Nanobody design against general secretion pathway protein I

The target is general secretion pathway protein I from Yersinia aldovae, possibly a single domain of it: MYVVNEQLIMVRNLDKKMICYWGADNILTEMKINGVRQSGEWLKGRESMANRQWYWQSKEAISHNEKIGIIIIEVREYEGDVPPCSSLMGYRVIDG

The starting binder is a 126-residue nanobody: EVQLQASGGGLVQAGGSLRLSCAASGRTSSVLNMAWFRQAPGKEREFVTAITWLRNSLSYTDSVKGRFTISRDNAKNTVYLEMNSLKPEDTAVYYCATAKEYFRDEVSNEELYDYWGQGTQVTVSS

Structure prediction before any mutation:
């Protein structure tokens, strides 16, 4: 019985990681399309995925040469989870 | 902290048009969802329309679909409500509201909005 429970927990955890990754990738894509407004602070949001509520946050950091904005996305199953379920980095070119 | 200023209300005859504005000031870089609610005398405040910053998604309550249009100007941190074909039942105080968190579901849920304007009166006469 314990072996079966461990396999079920492992499969559930893989599904969770895939949902978190997909969510983070979707948010990153939206940030690139809509543009991230400069604040240096975390932007926070909620997202419904796979009939569950997920929590994301996004921050932009400027590269050393100030030509690239580095976008960091974190997705959590529960608000306050440490570490986040997934974390992605992307970039955008700063035109100015 | 975000401050919202609603304006553009007034008295108009049925069939007329008005344009409401809601200007946001303060820490506006975190403003992601904006909505209009209205409260008629003796009634509970009700959802009218919302626009989200990401995806530019629009939502309208059924009674205003086809007559009201929400839009936004991100450069001015301002949301507009174009109201056409106004009816006496549209008479209400119109409130704009915004949230510091992004959401796509439950946009009509007042509890998700963190900052509220003082409202602007719209009166539609017969």
């Amino acid at each position: 019985m314990y072996v079966v429970n461990e396999q079920l927990i492992m499969v559930r955890n893989l599904d969770k990681k895939m949902i978190c990754y997909w969510g983070a990738d979707n948010i990153l894509t939206e940030m690139k399309i809509n543009g991230v407004r400069q604040s240096g602070e975390w932007l926070k949001g909620r997202e419904s995925m796979a009939n569950r509520q997920w929590y994301w946050q996004s921050k932009e950091a400027i590269s050393h040469n100030e030509k690239i904005g580095i976008i960091i996305i974190e997705v959590r199953e529960y608000e306050g989870d440490v570490p986040p379920c997934s974390s992605l980095m992307g970039y955008r070119v700063i035109d100015g | 902290e975000v401050q919202l200023q609603a304006s553009g209300g007034g008295l108009v005859q049925a069939g007329g048009s008005l344009r409401l504005s809601c200007a946001a000031s303060g820490r506006t870089s975190s403003v992601l969802n904006m909505a209009w609610f209205r409260q008629a005398p003796g009634k509970e405040r009700e959802f009218v329309t919302a626009i989200t910053w990401l995806r530019n998604s629009l939502s309208y309550t059924d009674s205003v679909k086809g007559r009201f249009t929400i839009s936004r100007d991100n450069a001015k941190n301002t949301v507009y409500l174009e109201m056409n074909s106004l009816k006496p039942e549209d008479t209400a105080v119109y409130y704009c509201a915004t949230a510091k968190e992004y959401f796509r579901d439950e946009v009509s849920n007042e509890e998700l909005y963190d900052y509220w304007g003082q409202g602007t009166q719209v009166t539609v006469s017969s």

The site combines a helical stretch of the target, including Glu30, Met31 and Asn34, a loop from Gly35 to Trp42, and strand residues Leu43 to Glu47 and Trp56. Numbering runs sequentially along each chain, not by an antibody scheme. All structures and binding outcomes here are computed predictions, not measurements. The starting binder, which has no reliably modelled placement on the target, is the first lead.

Candidate 1. W53T replaces a large aromatic in CDR2 with a small polar residue. Without a settled pose, Trp53 has no assignable contacts. One would expect the variant to bind about as tightly as the current lead. Its placement is equally uncertain, and Trp53 stays.

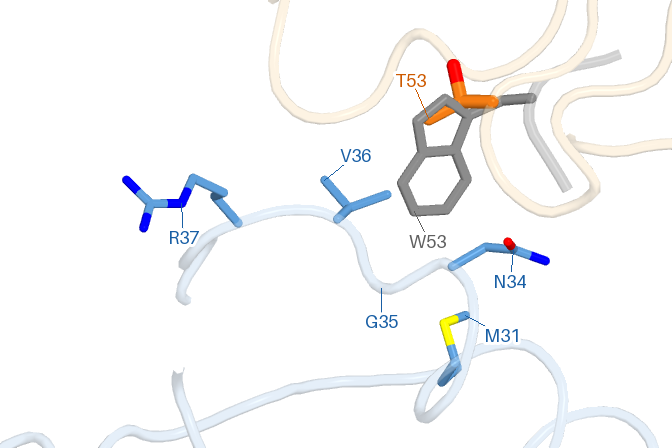
W53T near target Met31 and Asn34 to Arg37, with the old side chain gray, the new one orange and target residues blue, as in all close-ups. The close-ups each come from a single predicted structure, whose polar contacts are dashed; a bond that most other predictions lack is treated as absent in the text.

Candidate 2. V31P in CDR1 comes with K100N in CDR3; neither old residue has known contacts. With these edits, predicted affinity increases. A credible pose emerges, in which Pro31 has no lasting target contact and Asn100 grazes target Lys44. Proline may stiffen CDR1, or losing a positive charge near Lys44 may help, but the effects cannot be separated. Both edits carry forward.

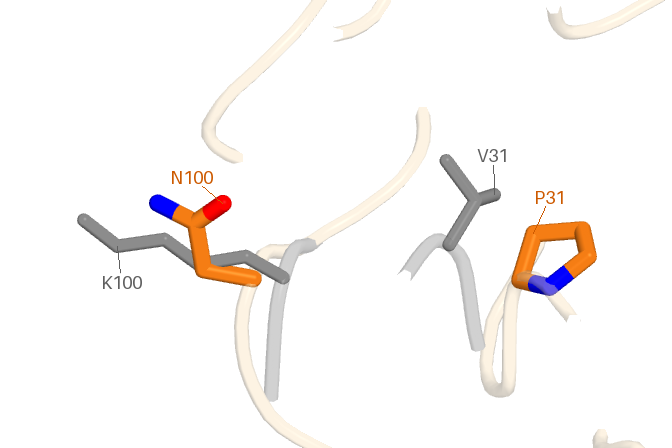
V31P and K100N, with no target residue close enough to draw.

Candidate 3. S30I changes a CDR1 serine that packs against target Val36 and hydrogen-bonds to the backbone of target Arg37 through both its backbone and its side chain. Relative to the current lead, the edit seems to disfavor complex formation in the model. The pose becomes uncertain. Isoleucine has no hydroxyl and needs more room, either of which could matter. Ser30 stays.

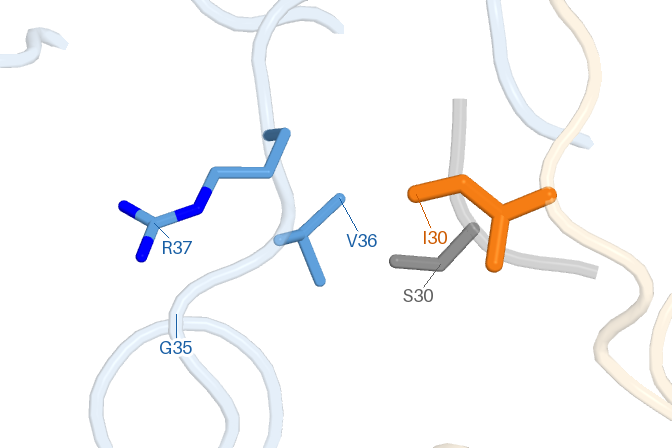
S30I beside target Gly35, Val36 and Arg37.

Candidate 4. Y102S and F103Y alter neighbors in CDR3. Tyr102 forms backbone hydrogen bonds with target Lys44 and Arg46 and rests on target Gly45 and Trp56, while Phe103 only brushes Arg46. Versus the current lead, the pair is predicted to bind worse. No dependable pose remains. Losing the Tyr102 ring is a plausible cause, though neither edit is tested alone. Both are dropped.

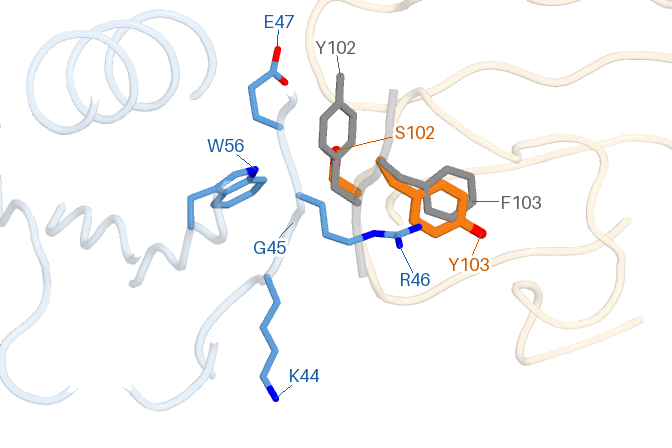
Y102S and F103Y with target Lys44 to Glu47 and Trp56.

Candidate 5. F103L puts an aliphatic side chain in place of the ring that brushes target Arg46. My guess from the modelling is that it weakens binding greatly. The binder has no clear placement. So slight a contact does not explain the loss; the ring may instead support the shape of CDR3. Phe103 stays.

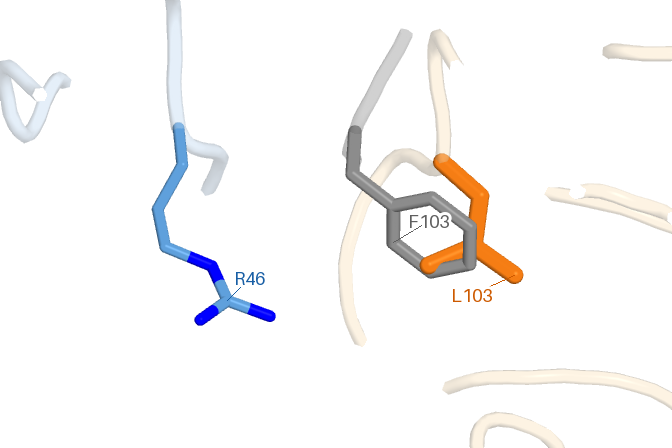
F103L next to target Arg46.

Candidate 6. T52N changes a CDR2 residue with no persistent target contact. Predicted binding improves. Asn52 also stays off the target, but binder Ser29 now packs against target Gln38, and framework Arg72 hydrogen-bonds to the backbone of target Asn34. Hydrogen bonds from binder Trp53 to target Asn34 and from binder Asp105 to target Ser48 disappear. The benefit appears indirect, perhaps a change in how CDR2 sits. T52N joins the lead.

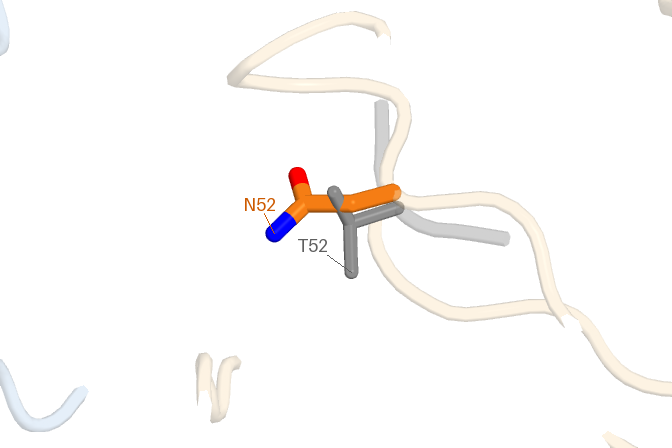
T52N, with no target residue within drawing range.

Candidate 7. S30R and L112D introduce charges in CDR1 and CDR3. Ser30 holds target Val36 and Arg37, and Leu112 lightly touches target Arg46. One would expect this variant to bind far more weakly than the current lead. It cannot be placed with confidence. Arginine may be too bulky for the serine's place, but the aspartate could contribute too. Neither is kept.

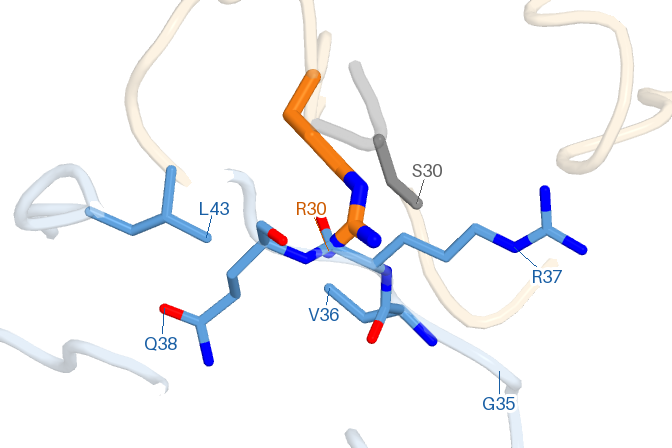
S30R, with the variant laid onto the earlier design's pose, among target Gly35 to Gln38 and Leu43.

Candidate 8. R55S removes a CDR2 arginine that forms salt bridges with target Glu30 and Glu47. Affinity will probably increase, and by a large margin. Ser55 only skims target Glu30 and Asn34, but binder Arg104 gains a salt bridge to Glu30 and binder Asn56 packs against Asn34. Binder Ser29 loses a hydrogen bond to the backbone of target Ser39. Two arginines may have been competing for one acidic patch, so a salt bridge is not automatically worth keeping. R55S carries forward.

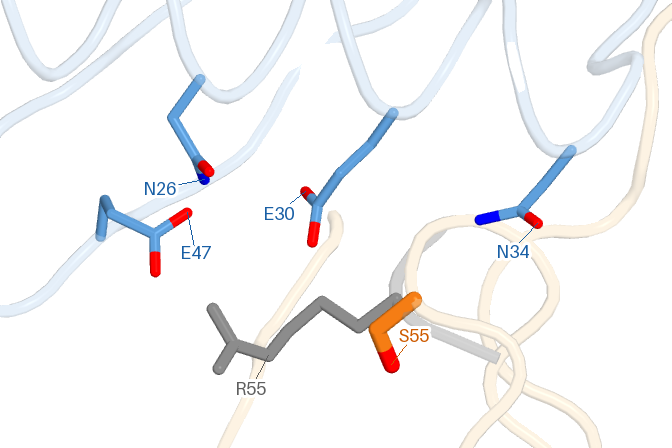
R55S with target Asn26, Glu30, Asn34 and Glu47.

Candidate 9. S29F enlarges a CDR1 residue that lies against target Gln38 and hydrogen-bonds to target Glu41. Relative to the current lead, it seems to disfavor the modelled complex. Phe29 makes only glancing contact with target Ser39 and Leu43. Binder Trp53 gains packing on target Val36, but binder Thr28 loses its bond to Ser39, and binder Ser30 loses its Val36 packing and backbone pairing with target Arg37. The ring probably displaces this part of CDR1. Ser29 stays.

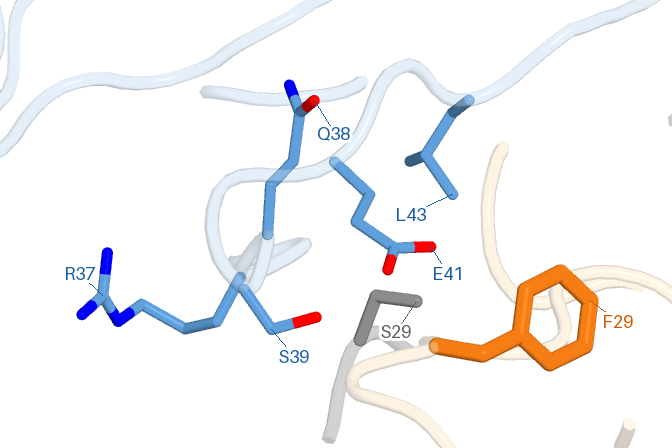
S29F beside target Arg37, Gln38, Ser39, Glu41 and Leu43.

Candidate 10. L54S in CDR2 is paired with R104P in CDR3. Leu54 packs on target Glu30 and Met31, and its backbone hydrogen-bonds to target Asn34. Arg104 forms salt bridges with target Glu30 and Glu47. Versus the current lead, the computed binding is far worse. Ser54 scarcely reaches the helix, and Pro104 rests on target Arg46 and Glu47 without a charge. Binder Trp53 picks up packing on target Ile27 and Glu30, but binder Asn56 and Arg72 lose contacts with Asn34, and binder Asn74 loses its bond to target Arg37. Either edit could be responsible, and both are dropped.

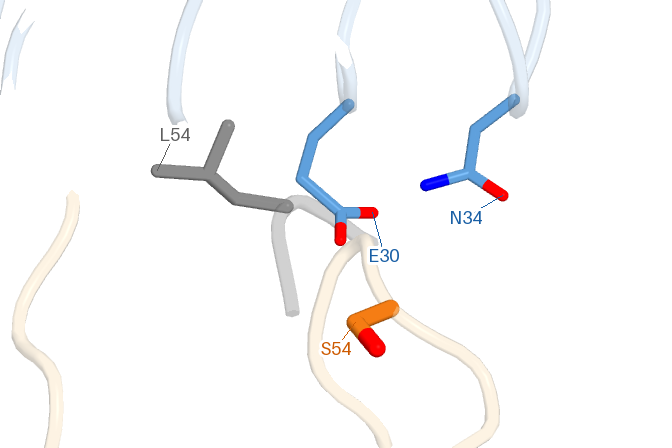
L54S near target Glu30 and Asn34, with the old binder laid onto the new pose.

Candidate 11. S57T adds a methyl group to a CDR2 residue that has no regular target contact. My guess from the modelling is that binding is essentially unchanged. Thr57 stays clear of the target too, and although binder Asn56 stops packing on target Asn34, that seems to cost little. The lead keeps Ser57.

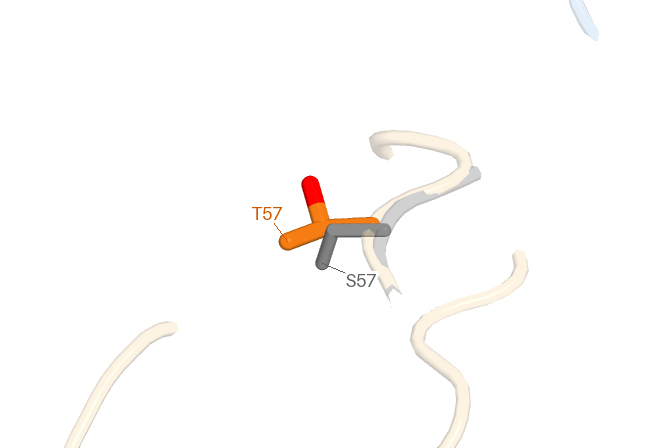
S57T, with no target residue near enough to show.

Candidate 12. L54N puts a polar amide in place of the leucine lying on target Glu30 and Met31. Predicted binding worsens sharply. No trustworthy pose is found. Asparagine is close to leucine in size, which suggests that this spot on the helix needs nonpolar character. Leu54 stays.

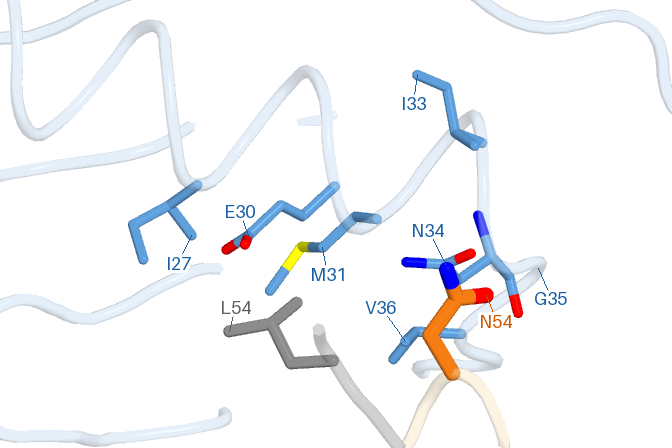
L54N, with the variant laid onto the earlier design's pose, near target Ile27, Glu30, Met31 and Ile33 to Val36.

Candidate 13. L58I swaps isomers at a CDR2 position without steady target contact. One would expect the variant to bind about as tightly as the current lead. Ile58 likewise stays off the target, which probably explains the indifference. Leu58 is retained.

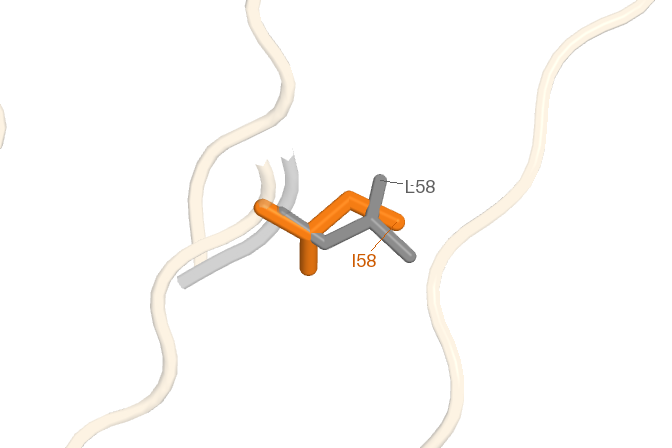
L58I, with no target residue close enough to appear.

Candidate 14. L32Y changes the CDR1 leucine that packs on target Val36 and Trp56. With this edit, affinity will probably fall steeply. The model no longer settles on a pose. A long ring with a polar tip presumably fits this hydrophobic patch poorly. Leu32 stays.

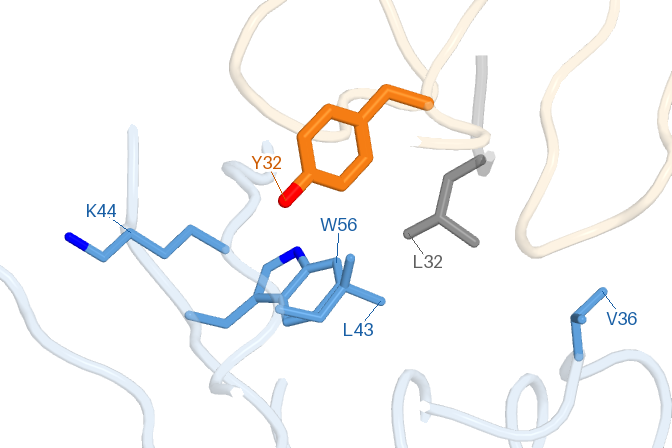
L32Y among target Val36, Leu43, Lys44 and Trp56.

Candidate 15. E101S removes a CDR3 glutamate that lies against target Lys44 and near the like charge of target Glu79. Relative to the current lead, it seems to leave predicted complex formation about the same. Ser101 just grazes target Lys44, Gly45 and Arg46. Lost packing and relieved repulsion may cancel. The lead keeps Glu101.

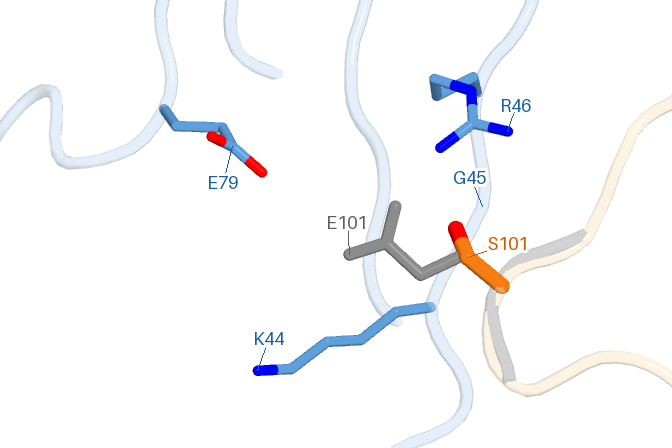
E101S with target Lys44, Gly45, Arg46 and Glu79.

Candidate 16. L54Y places an aromatic ring where leucine meets target Glu30 and Met31. Versus the current lead, it is predicted to bind far worse. Its placement is unresolved. Taken with the asparagine result, this suggests that the position needs both a nonpolar surface and a modest size. Leu54 remains.

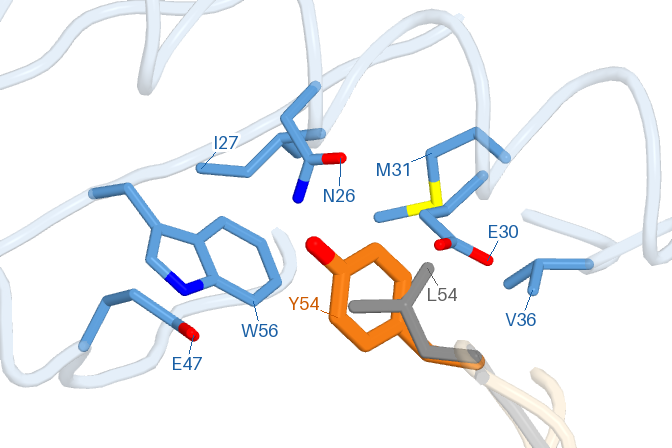
L54Y with target Asn26, Ile27, Glu30, Met31, Val36, Glu47 and Trp56.

Candidate 17. S30I returns, now with N100K, which restores the starting lysine. Ser30 contacts target Val36 and Arg37, while Asn100 grazes target Lys44. My guess from the modelling is that the pair weakens binding. Ile30 packs on Arg37 without the serine's hydrogen bonds, and Lys100 still only grazes Lys44. Framework Asn74 and Asn77 lose their bonds to Arg37, and binder Leu32 leaves target Trp56. Since S30I alone hurt an earlier lead, it is the likelier cause, but the lysine's share is unknown. Both are dropped.

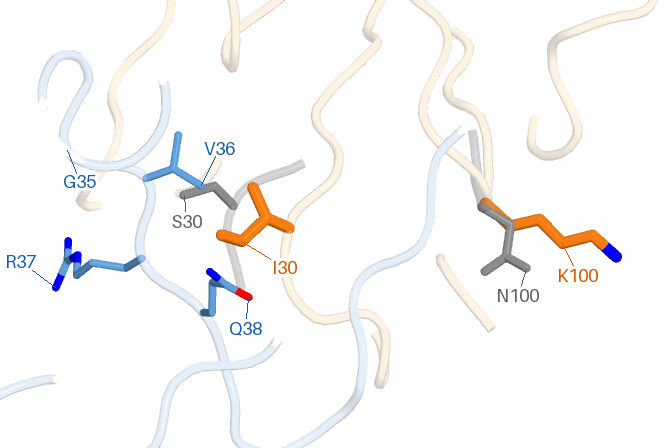
S30I and N100K, with target Gly35 to Gln38.

Candidate 18. L32V shortens the side chain that spans target Val36 and Trp56. Predicted binding worsens greatly. Val32 packs on target Leu43 instead. Binder Ser29 gains hydrogen bonds to target Ser39, while framework Asn77 loses its bond to target Arg37. Valine is apparently too short and tyrosine too large, so shape seems to matter as well as hydrophobicity. Leu32 is kept.

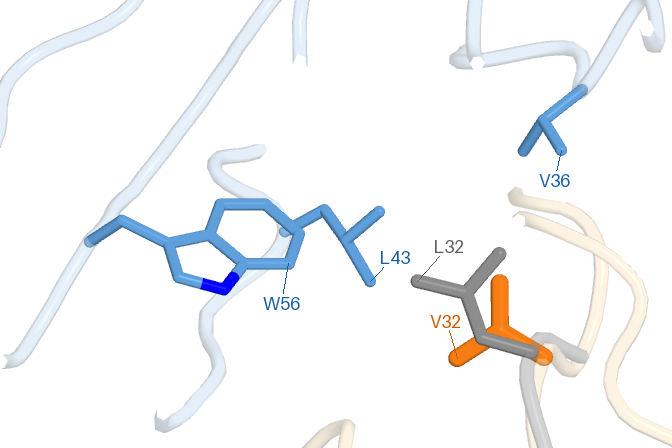
L32V with target Val36, Leu43 and Trp56.

Candidate 19. S30R, this time alone, replaces the serine nestled against target Val36 and Arg37. One would expect the variant to bind more weakly than the current lead. Arg30 makes only faint contact with target Arg37 and Leu43. Binder Leu32 loses its packing on target Val36 and Trp56, and framework Arg72 loses its bond to target Asn34. As with isoleucine, a larger side chain lacking the hydroxyl appears to unseat CDR1. Ser30 stays.

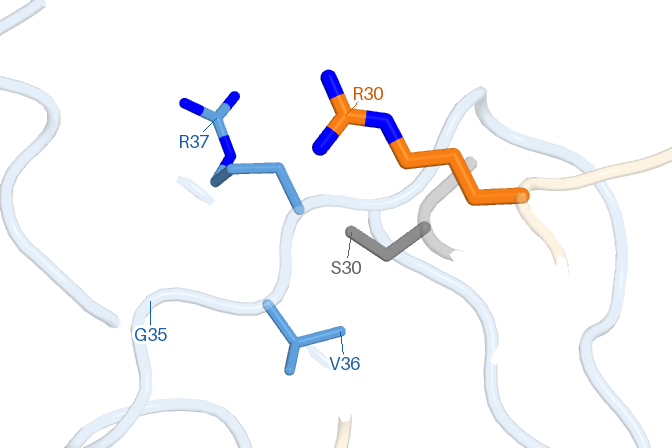
S30R beside target Gly35, Val36 and Arg37.

The best design overall is candidate 8, carrying V31P, T52N, R55S and K100N. It has a confidently modelled interface and is predicted to bind far better than the start. Its sequence is: EVQLQASGGGLVQAGGSLRLSCAASGRTSSPLNMAWFRQAPGKEREFVTAINWLSNSLSYTDSVKGRFTISRDNAKNTVYLEMNSLKPEDTAVYYCATANEYFRDEVSNEELYDYWGQGTQVTVSS

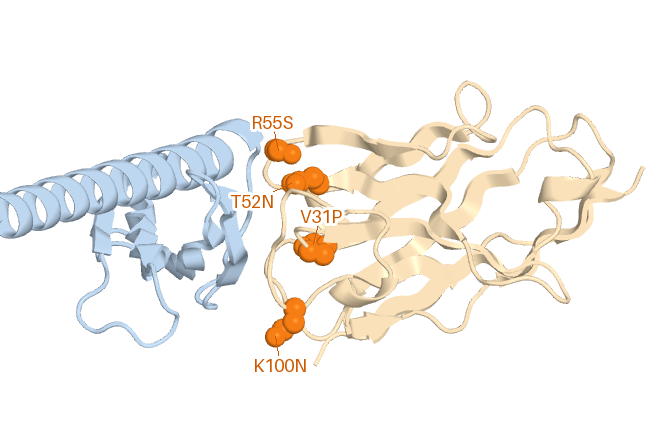
The whole final complex, with the target pale blue, the binder pale orange and side chains that differ from the start as orange spheres.

Against the target's loop, the predictions favor small polar residues in CDR1: Ser29 beside target Gln38 and Glu41, and Ser30 bonded to the backbone of target Arg37. Binder Arg27 adds a salt bridge to target Glu41 and binder Thr28 a hydrogen bond to target Ser39, while framework Arg72, Asn74 and Asn77 hold target Asn34 and Arg37; none of these supporting residues is edited.

The predictions also favor leucine at binder position 32, on target Val36 and Trp56, and at position 54, on target Glu30 and Met31. In CDR3 they favor keeping Tyr102 along the target's strand, Phe103 beside it and Arg104 at target Glu30 and Glu47, though Tyr102 and Arg104 are changed only in paired edits. Serine suits position 55 better than a second arginine, and positions 57, 58 and 101 tolerate the substitutions tried. The changes to avoid are bulk at 29 or 30, a larger or smaller side chain at 32, a polar or aromatic one at 54, and loss of the ring at 103.